Engineer: The target is the UPF0225 protein F9K25_04390 from Pseudomonadota, or possibly one domain of it.

Target sequence: MNAGSACPCDLGKAYAACCGPYLDHAQRPATAEALMRSRYSGYVLARKDYLLRTWHESTRPGALDLNDAGTVRWLGLKILRTEAGGPDDARGVVEFVARYKVGGKAHRLHETSRFVREGGQWFYLDGA

Starting minibinder, 73 residues: LNEYIKLFIILRQMFGMSREKAKREVRRVIRENEGENAEAALRFFDSFLEALESGDTSGFTEEELELLRRARQ

In silico complex, binder last:
Amino acid sequence: MNAGSACPCDLGKAYAACCGPYLDHAQRPATAEALMRSRYSGYVLARKDYLLRTWHESTRPGALDLNDAGTVRWLGLKILRTEAGGPDDARGVVEFVARYKVGGKAHRLHETSRFVREGGQWFYLDGA
Amino acid sequence: LNEYIKLFIILRQMFGMSREKAKREVRRVIRENEGENAEAALRFFDSFLEALESGDTSGFTEEELELLRRARQ
Repeated sequence: MNAGSACPCDLGKAYAACCGPYLDHAQRPATAEALMRSRYSGYVLARKDYLLRTWHESTRPGALDLNDAGTVRWLGLKILRTEAGGPDDARGVVEFVARYKVGGKAHRLHETSRFVREGGQWFYLDGA
Repeated sequence: LNEYIKLFIILRQMFGMSREKAKREVRRVIRENEGENAEAALRFFDSFLEALESGDTSGFTEEELELLRRARQ
């Protein structure tokens, strides 16, 4: 991803000023929302190692198969709300809509994801 | 039709969806995409999921068997 390109997470920022530091430069998201956005960008950019290392060990899949990534074209992300998930919180919830295309038609995925902070680092736990 | 199985796998892996939630989402997508032809696609998808649960793989192609293995994760 070019540094000047728009970030996939649709925050209206360039990639280098949004998710790039997390994906490319080992910076840690300070909030559950920032982690959620960076993981969405990770899926768009097929960053398997980032997705696995930010997944909580209790829920992490044994394998992450991104061979079908081209089946789904991600069109954008909108965060609807957050519940806790701030820099000093232990847990966070992020509700969002991801738009995607499959079989030539656009669809909307409405999801609520849970996050936990351990050792000063946020991890994705699961979807509710 | 394999796109719907692949979508199911993505939803399970990317968002950690339960099988039931992923099934409902994929069935909705099938209805929206296929319109009047949805019934045949839904039967295909449902039979694939039944095979996943039962372990009975008779009658599936090698491509479909590979998808079954990946969906079990």

How does the binder sit?

Analyst: The structures and outcomes here are computed rather than measured, so they may be mistaken. Binder helix 1 lays L7, I10, M14 and F15 against a largely hydrophobic surface that includes target Y43, V72, W74, F96, Y100 and L109. After a loop carrying M17, helix 2 runs along the target's strands, with polar contacts from K21, E25, R28, E32 and N33. From helix 4, R70 reaches target D65 and D68.

Engineer: In helix 1, K6 rests against target D68 and T71, and L7 against target Y100. What does K6Q/L7V do?

Analyst: Predicted affinity falls, so the start remains the working design. Q6 keeps its neighbours and hydrogen-bonds to T71, while V7 leaves Y100 for target V102. Losing either the positive charge near D68 or the packing against the tyrosine could be responsible.

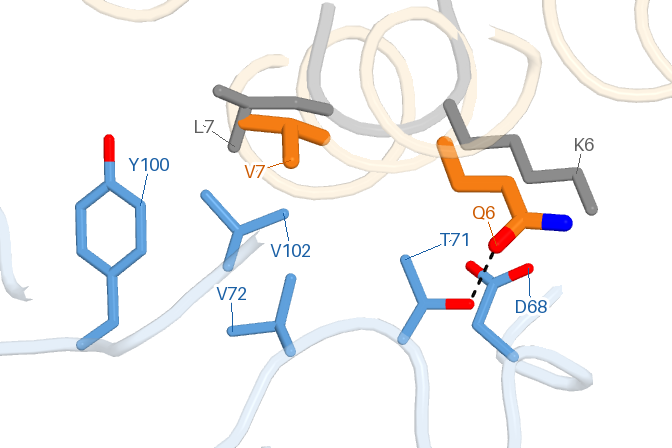
K6Q/L7V near target D68, T71, Y100 and V102, with old side chains gray, new ones orange and target residues blue. Only one of the repeated predictions is pictured each time, with dashes for its possible hydrogen bonds; the text follows the consensus of the predictions, so the two can differ.

Engineer: E3, also in helix 1, touches target V102. What about E3D?

Analyst: The design ranks about the same, and E3 stays. The shorter aspartate touches target T71 instead, which suggests that this particular contact with V102 is replaceable.

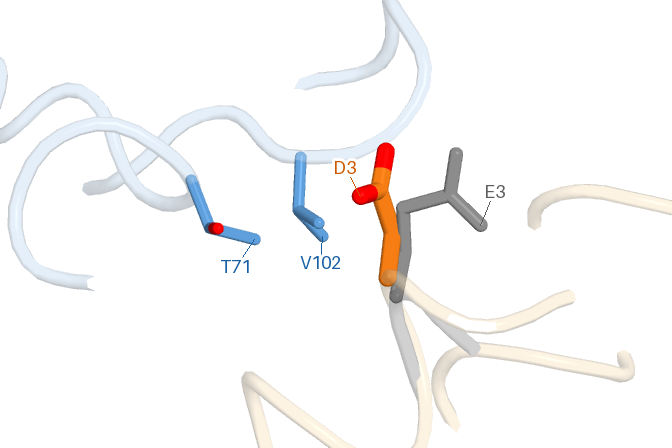
E3D beside target T71 and V102.

Engineer: The binder's loop residue M17 lies against target L109 and E111. How does M17L fare?

Analyst: It ranks higher and becomes the working design. L17 touches only E111, so added contacts don't explain the gain. Leucine is less flexible than methionine and may cost less to hold in place.

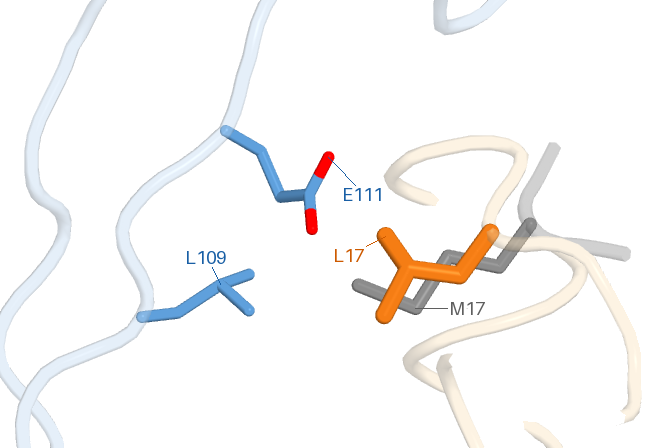
M17L beside target L109 and E111.

Engineer: And I10T/N33D? I10 in helix 1 now contacts target Y43, D68 and V72. N33 in helix 2 touches target K105 and hydrogen-bonds to H107 and the V102 backbone.

Analyst: Predicted affinity falls sharply, and neither mutation is kept. No reliable bound arrangement emerges. Threonine offers less hydrophobic surface, and aspartate lacks asparagine's hydrogen-bond donor, so either could be at fault.

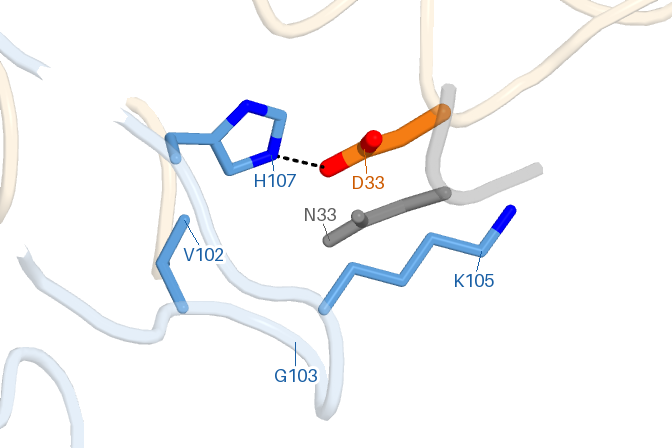
N33D with target V102, G103, K105 and H107.

Engineer: E32 in helix 2 leans on target H107 and hydrogen-bonds to it, while its backbone bonds to target K105. What if E32K reverses the charge?

Analyst: That is expected to help, and it joins the working design. K32 exchanges the H107 hydrogen bond for one to the target's A106 backbone and keeps the other contacts. Binder F15 also gains target A98, while binder L11 loses target L109. Lysine's long reach and its ability to donate to a backbone carbonyl probably suit this strand.

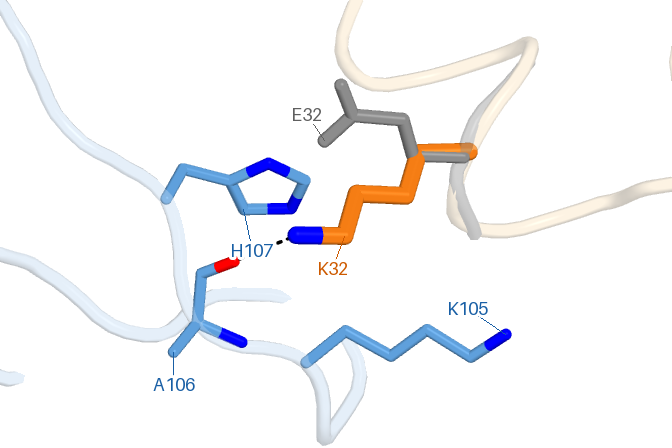
E32K with target K105, A106 and H107.

Engineer: What about E25Q/A41G? E25 in helix 2 hydrogen-bonds to target Y100 and touches L109. A41 in helix 3 has no lasting target contact.

Analyst: Predicted affinity rises, and both mutations carry forward. Q25 retains those contacts and adds a hydrogen bond to the target's R108 backbone, and binder L17 regains L109. An amide can donate as well as accept hydrogen bonds, a plausible advantage here, though its effect can't be separated from that of A41G.

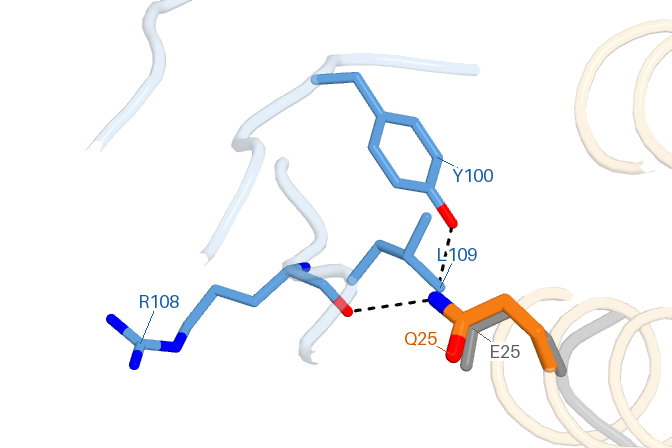
E25Q with target Y100, R108 and L109.

Engineer: Back in helix 1, K6 contacts target D68 and T71, and L11 just grazes target L109. How does K6F/L11M compare?

Analyst: It ranks far lower and is dropped. F6 meets target D68 and V102, M11 brushes Y100, and the binder shifts. Binder M14 trades target Y40 and W74 for L66. An aromatic ring may be a poor substitute for lysine beside an aspartate, but either mutation could drive the shift.

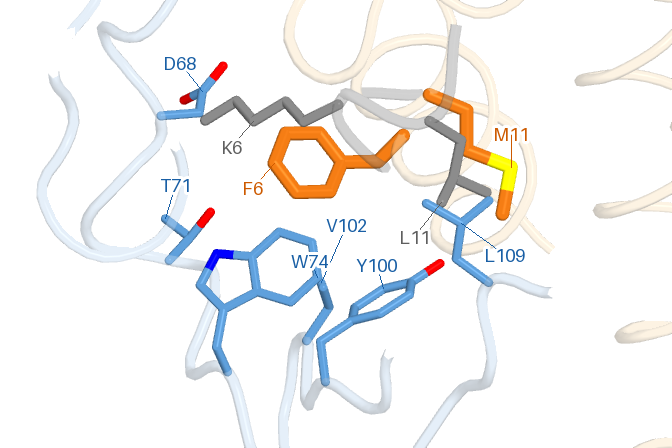
K6F/L11M among target D68, T71, Y100, V102 and L109.

Engineer: I10 sits against target D68 and V72, and V29 in helix 2 against target Y100 and H107. What happens with I10F/V29T?

Analyst: The pair is expected to hurt badly, so the working design stands. F10 reaches target Y43 and W74 instead, while binder F15 loses target M36 and A98. T29 hydrogen-bonds to Y100 and touches V102 and H107. The larger ring may disturb neighbouring packing, or position 29 may prefer a nonpolar side chain despite the new bond.

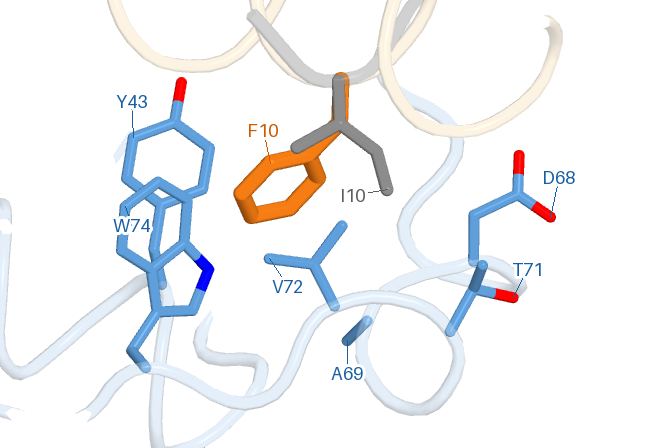
I10F among target Y43, D68, V72 and W74.

Engineer: And V29L alone, at that same spot against target Y100 and H107?

Analyst: Predicted affinity falls steeply, and valine stays. The binder can't be placed with confidence, so there are no contacts to interpret. Leucine is just as nonpolar but longer and differently branched, which suggests a tight space between those rings.

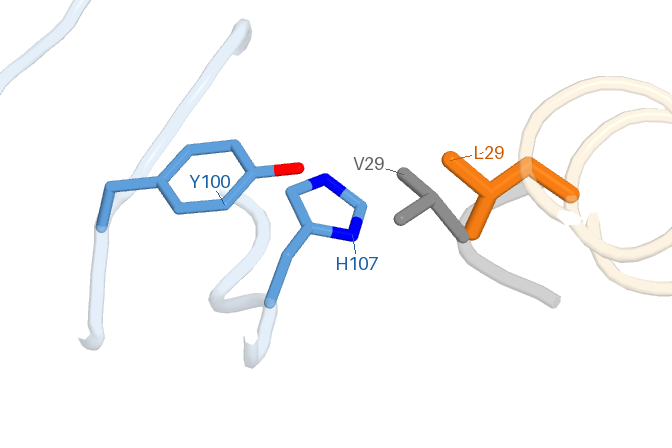
V29L beside target Y100 and H107.

Engineer: L7 in helix 1 rests on target Y100. What does L7F do?

Analyst: This design ranks much lower and is set aside. F7 keeps Y100 and adds target V72 and V102, but binder M14 again leaves target Y40 and W74 for L66. Extra bulk here seems to compromise packing farther along the helix, so touching more of the target locally need not help.

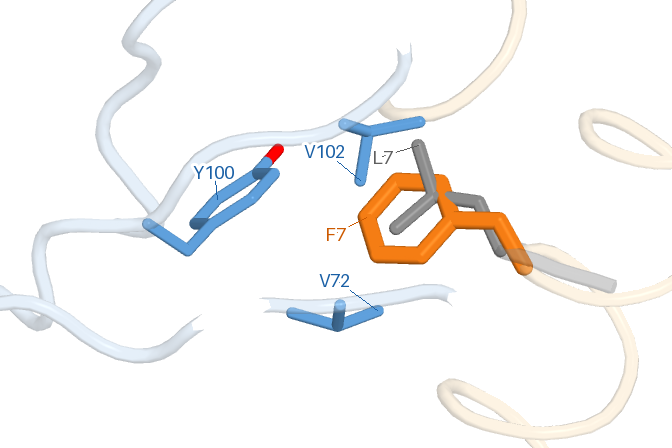
L7F with target V72, Y100 and V102.

Engineer: In the loop, L17 touches target L109 and E111. How about L17Y?

Analyst: It is expected to hurt greatly, and leucine is retained. The prediction settles on no dependable binding position. Tyrosine's rigid ring may be too large for a site that accepts leucine or methionine.

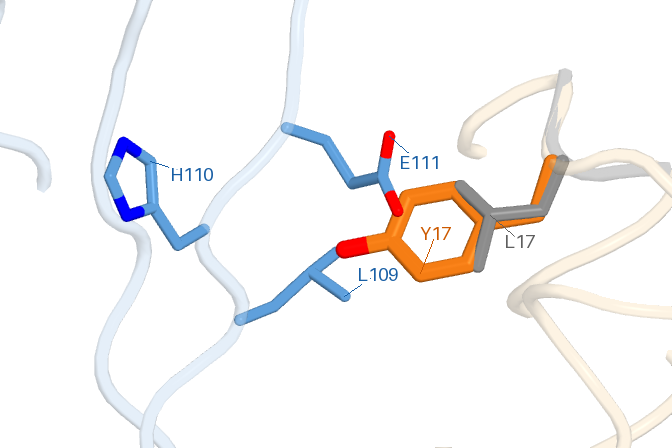
L17Y laid onto the earlier design's pose, near target L109, H110 and E111.

Engineer: Q13K/L17A changes that same leucine along with Q13 in helix 1, which now touches target L64. What follows?

Analyst: A large fall in predicted affinity, so neither is adopted. K13 only skims target W55, P61, A63 and L64. A17 loses L109 and scarcely reaches target E111 and G127. Alanine is probably too small to fill leucine's place, although the new charge at 13 could contribute.

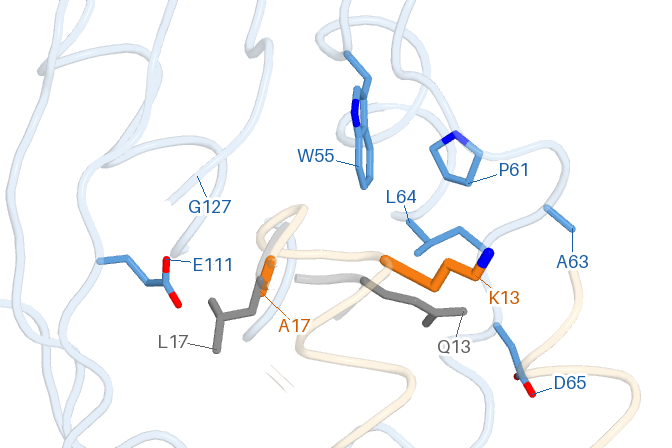
Q13K/L17A with target W55, P61, A63, L64, E111 and G127.

Engineer: N2 in helix 1 makes no persistent target contact, and R70 in helix 4 forms salt bridges with target D65 and D68. What about N2H/R70K?

Analyst: It ranks higher and becomes the working design. H2 stays off the interface, and K70 preserves the salt bridges. Binder K6 gains its own bridge to D68, while binder I10 loses D68 and F15 loses target A98. Better charge pairing at this acidic patch is a possible reason, but neither mutation can be credited alone.

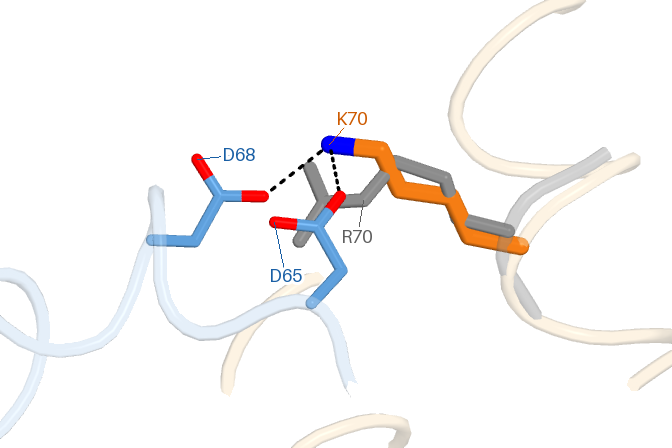
R70K beside target D65 and D68.

Engineer: On this background, L17 still contacts target L109 and E111. How does L17Y fare here?

Analyst: Again it ranks far lower and is discarded, with no trustworthy placement of the binder. The repeat supports the idea that tyrosine fits this site poorly.

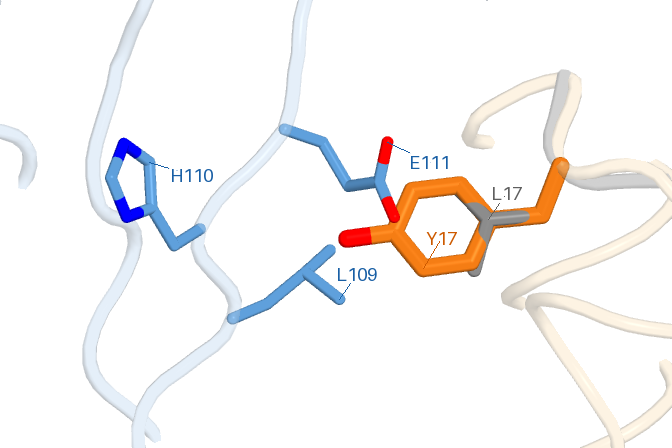
L17Y overlaid on the earlier design's pose, with target L109, H110 and E111.

Engineer: Neither I5 in helix 1 nor R24 in helix 2 consistently touches the target. What does I5L/R24K do?

Analyst: Predicted affinity is essentially unchanged, and the working design stays as it is. L5 and K24 don't engage the target either, so these conservative swaps probably leave the interface undisturbed.

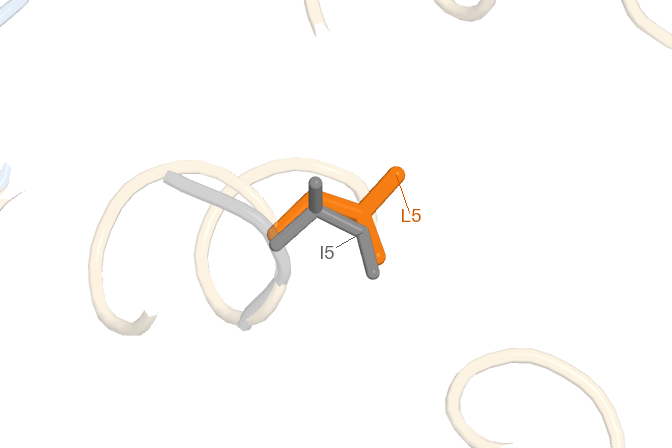
I5L, with no target residue close enough to be drawn.

Engineer: What about K21N/K32H in helix 2? K21 forms a salt bridge with target E111 and hydrogen-bonds to the A128 backbone. K32 bonds to target K105 and A106 and lies against H107.

Analyst: Together they are expected to hurt severely, so both lysines stay. N21 merely brushes A128, and H32 touches K105 and H107 without the hydrogen bonds. Binder Q13 also loses its backbone bond to target Y43. Both replacements are shorter and lack lysine's dependable charge, which probably costs those polar contacts, though their shares of the loss are unknown.

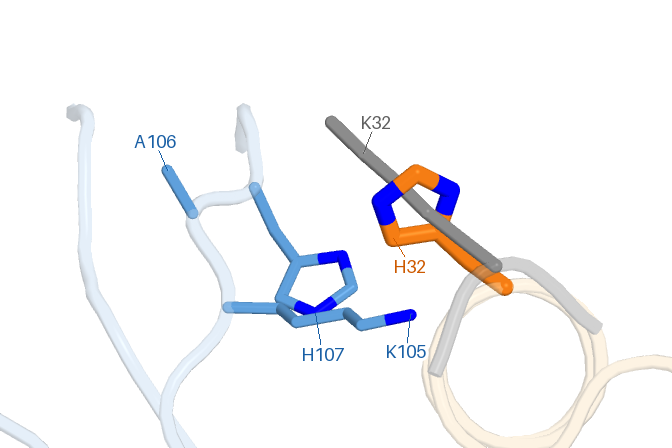
K32H with target K105, A106 and H107.

Engineer: And Q13N/K21W, starting from Q13's backbone bond to target Y43 and K21's links to target E111 and A128?

Analyst: The design ranks much lower and isn't kept. N13 makes only glancing contact with target Y43, W55 and L64. W21 lies on target L109, which binder L17 no longer touches. Both replacements of K21 give up the salt bridge and backbone bond, suggesting that these matter, but each comes with another mutation.

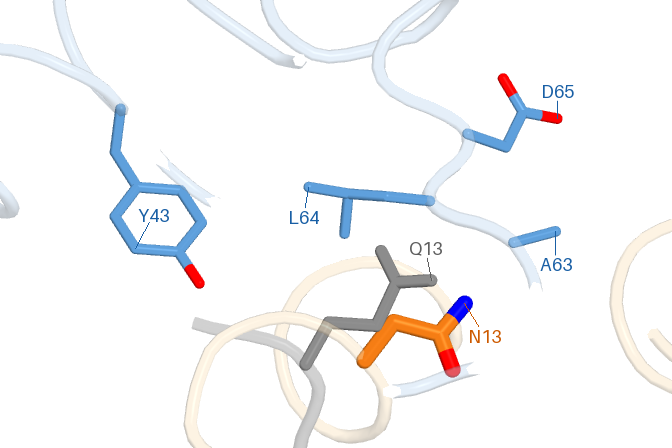
Q13N near target Y43, A63, L64 and D65.

Engineer: E3 touches target V102, and N33 hydrogen-bonds to that residue's backbone and to target H107. How does E3D/N33H do?

Analyst: Predicted affinity falls a long way, and the pair is dropped. D3 moves to target T71. H33 keeps the hydrogen bonds and adds packing against target V102 and K105, yet binder M14 loses target Y40 and W74. Since E3D alone changes little in the starting design, histidine's bulk is the likelier cause, perhaps by altering how the binder sits.

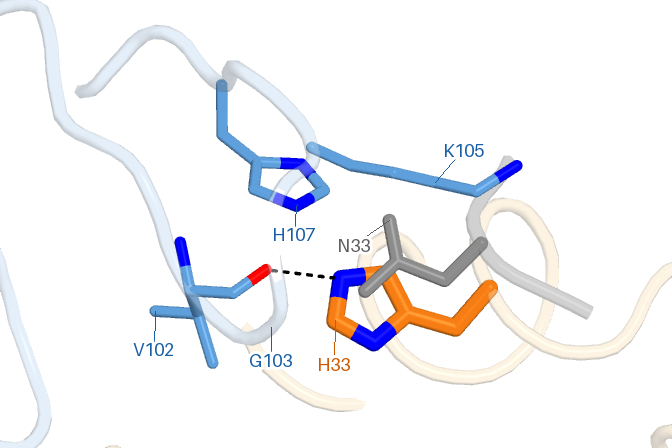
N33H with target V102, G103, K105 and H107.

Engineer: K6V/N33K changes that same asparagine, plus K6, which touches target T71 and forms a salt bridge with D68. What is the result?

Analyst: It ranks far lower, leaving the working design unchanged. The bound arrangement is too uncertain to read. Valine can't form the salt bridge, and lysine may be too long to reproduce asparagine's hydrogen bonds, so either could matter.

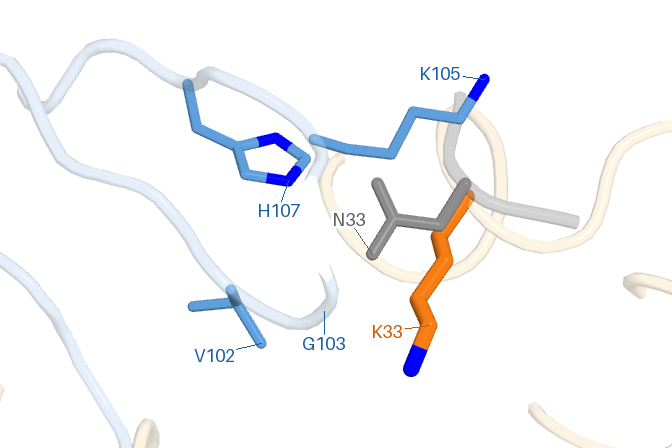
N33K near target V102, G103, K105 and H107.

Engineer: Which design is best overall?

Analyst: The one carrying N2H/M17L/E25Q/E32K/A41G/R70K. It ranks far higher than the start, and its interface is predicted with confidence.

Final sequence: LHEYIKLFIILRQMFGLSREKAKRQVRRVIRKNEGENAEAGLRFFDSFLEALESGDTSGFTEEELELLRKARQ

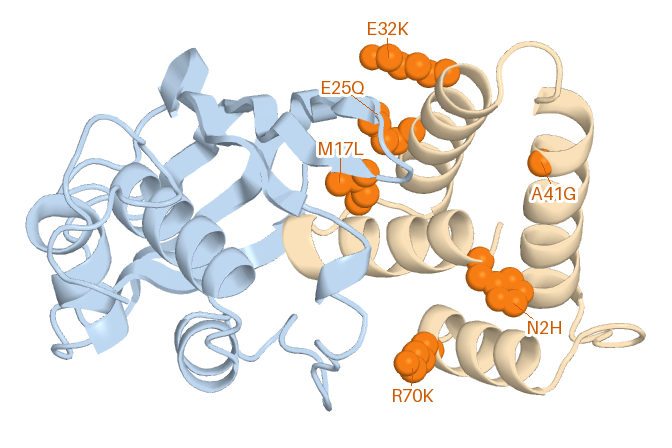
The final complex, with the target pale blue, the binder pale orange and side chains that differ from the start as orange spheres.

Engineer: What does this target want from a binder?

Analyst: The predictions favor a closely fitted hydrophobic centre: binder L7 on target Y100, I10 on V72, L17 on L109 and E111, and V29 against Y100 and H107. Binder M14 and F15 pack around target W74. Neither is mutated, but designs in which M14 leaves target Y40 and W74 all rank far lower.

Around that centre, they favor side chains that donate hydrogen bonds to the target's backbone: binder K21 to A128, Q25 to R108, K32 to A106 and N33 to V102. They also favor positive charges facing the target's acids, with K21 at E111, K6 at D68 and K70 at D65 and D68. Of these polar choices, only K32 is isolated by a single mutation.

They argue against aromatic rings at binder positions 7 and 17 and against leucine at 29. Less directly, paired mutations warn against replacing I10 or N33, shrinking L17, or removing the lysines at 6 and 21.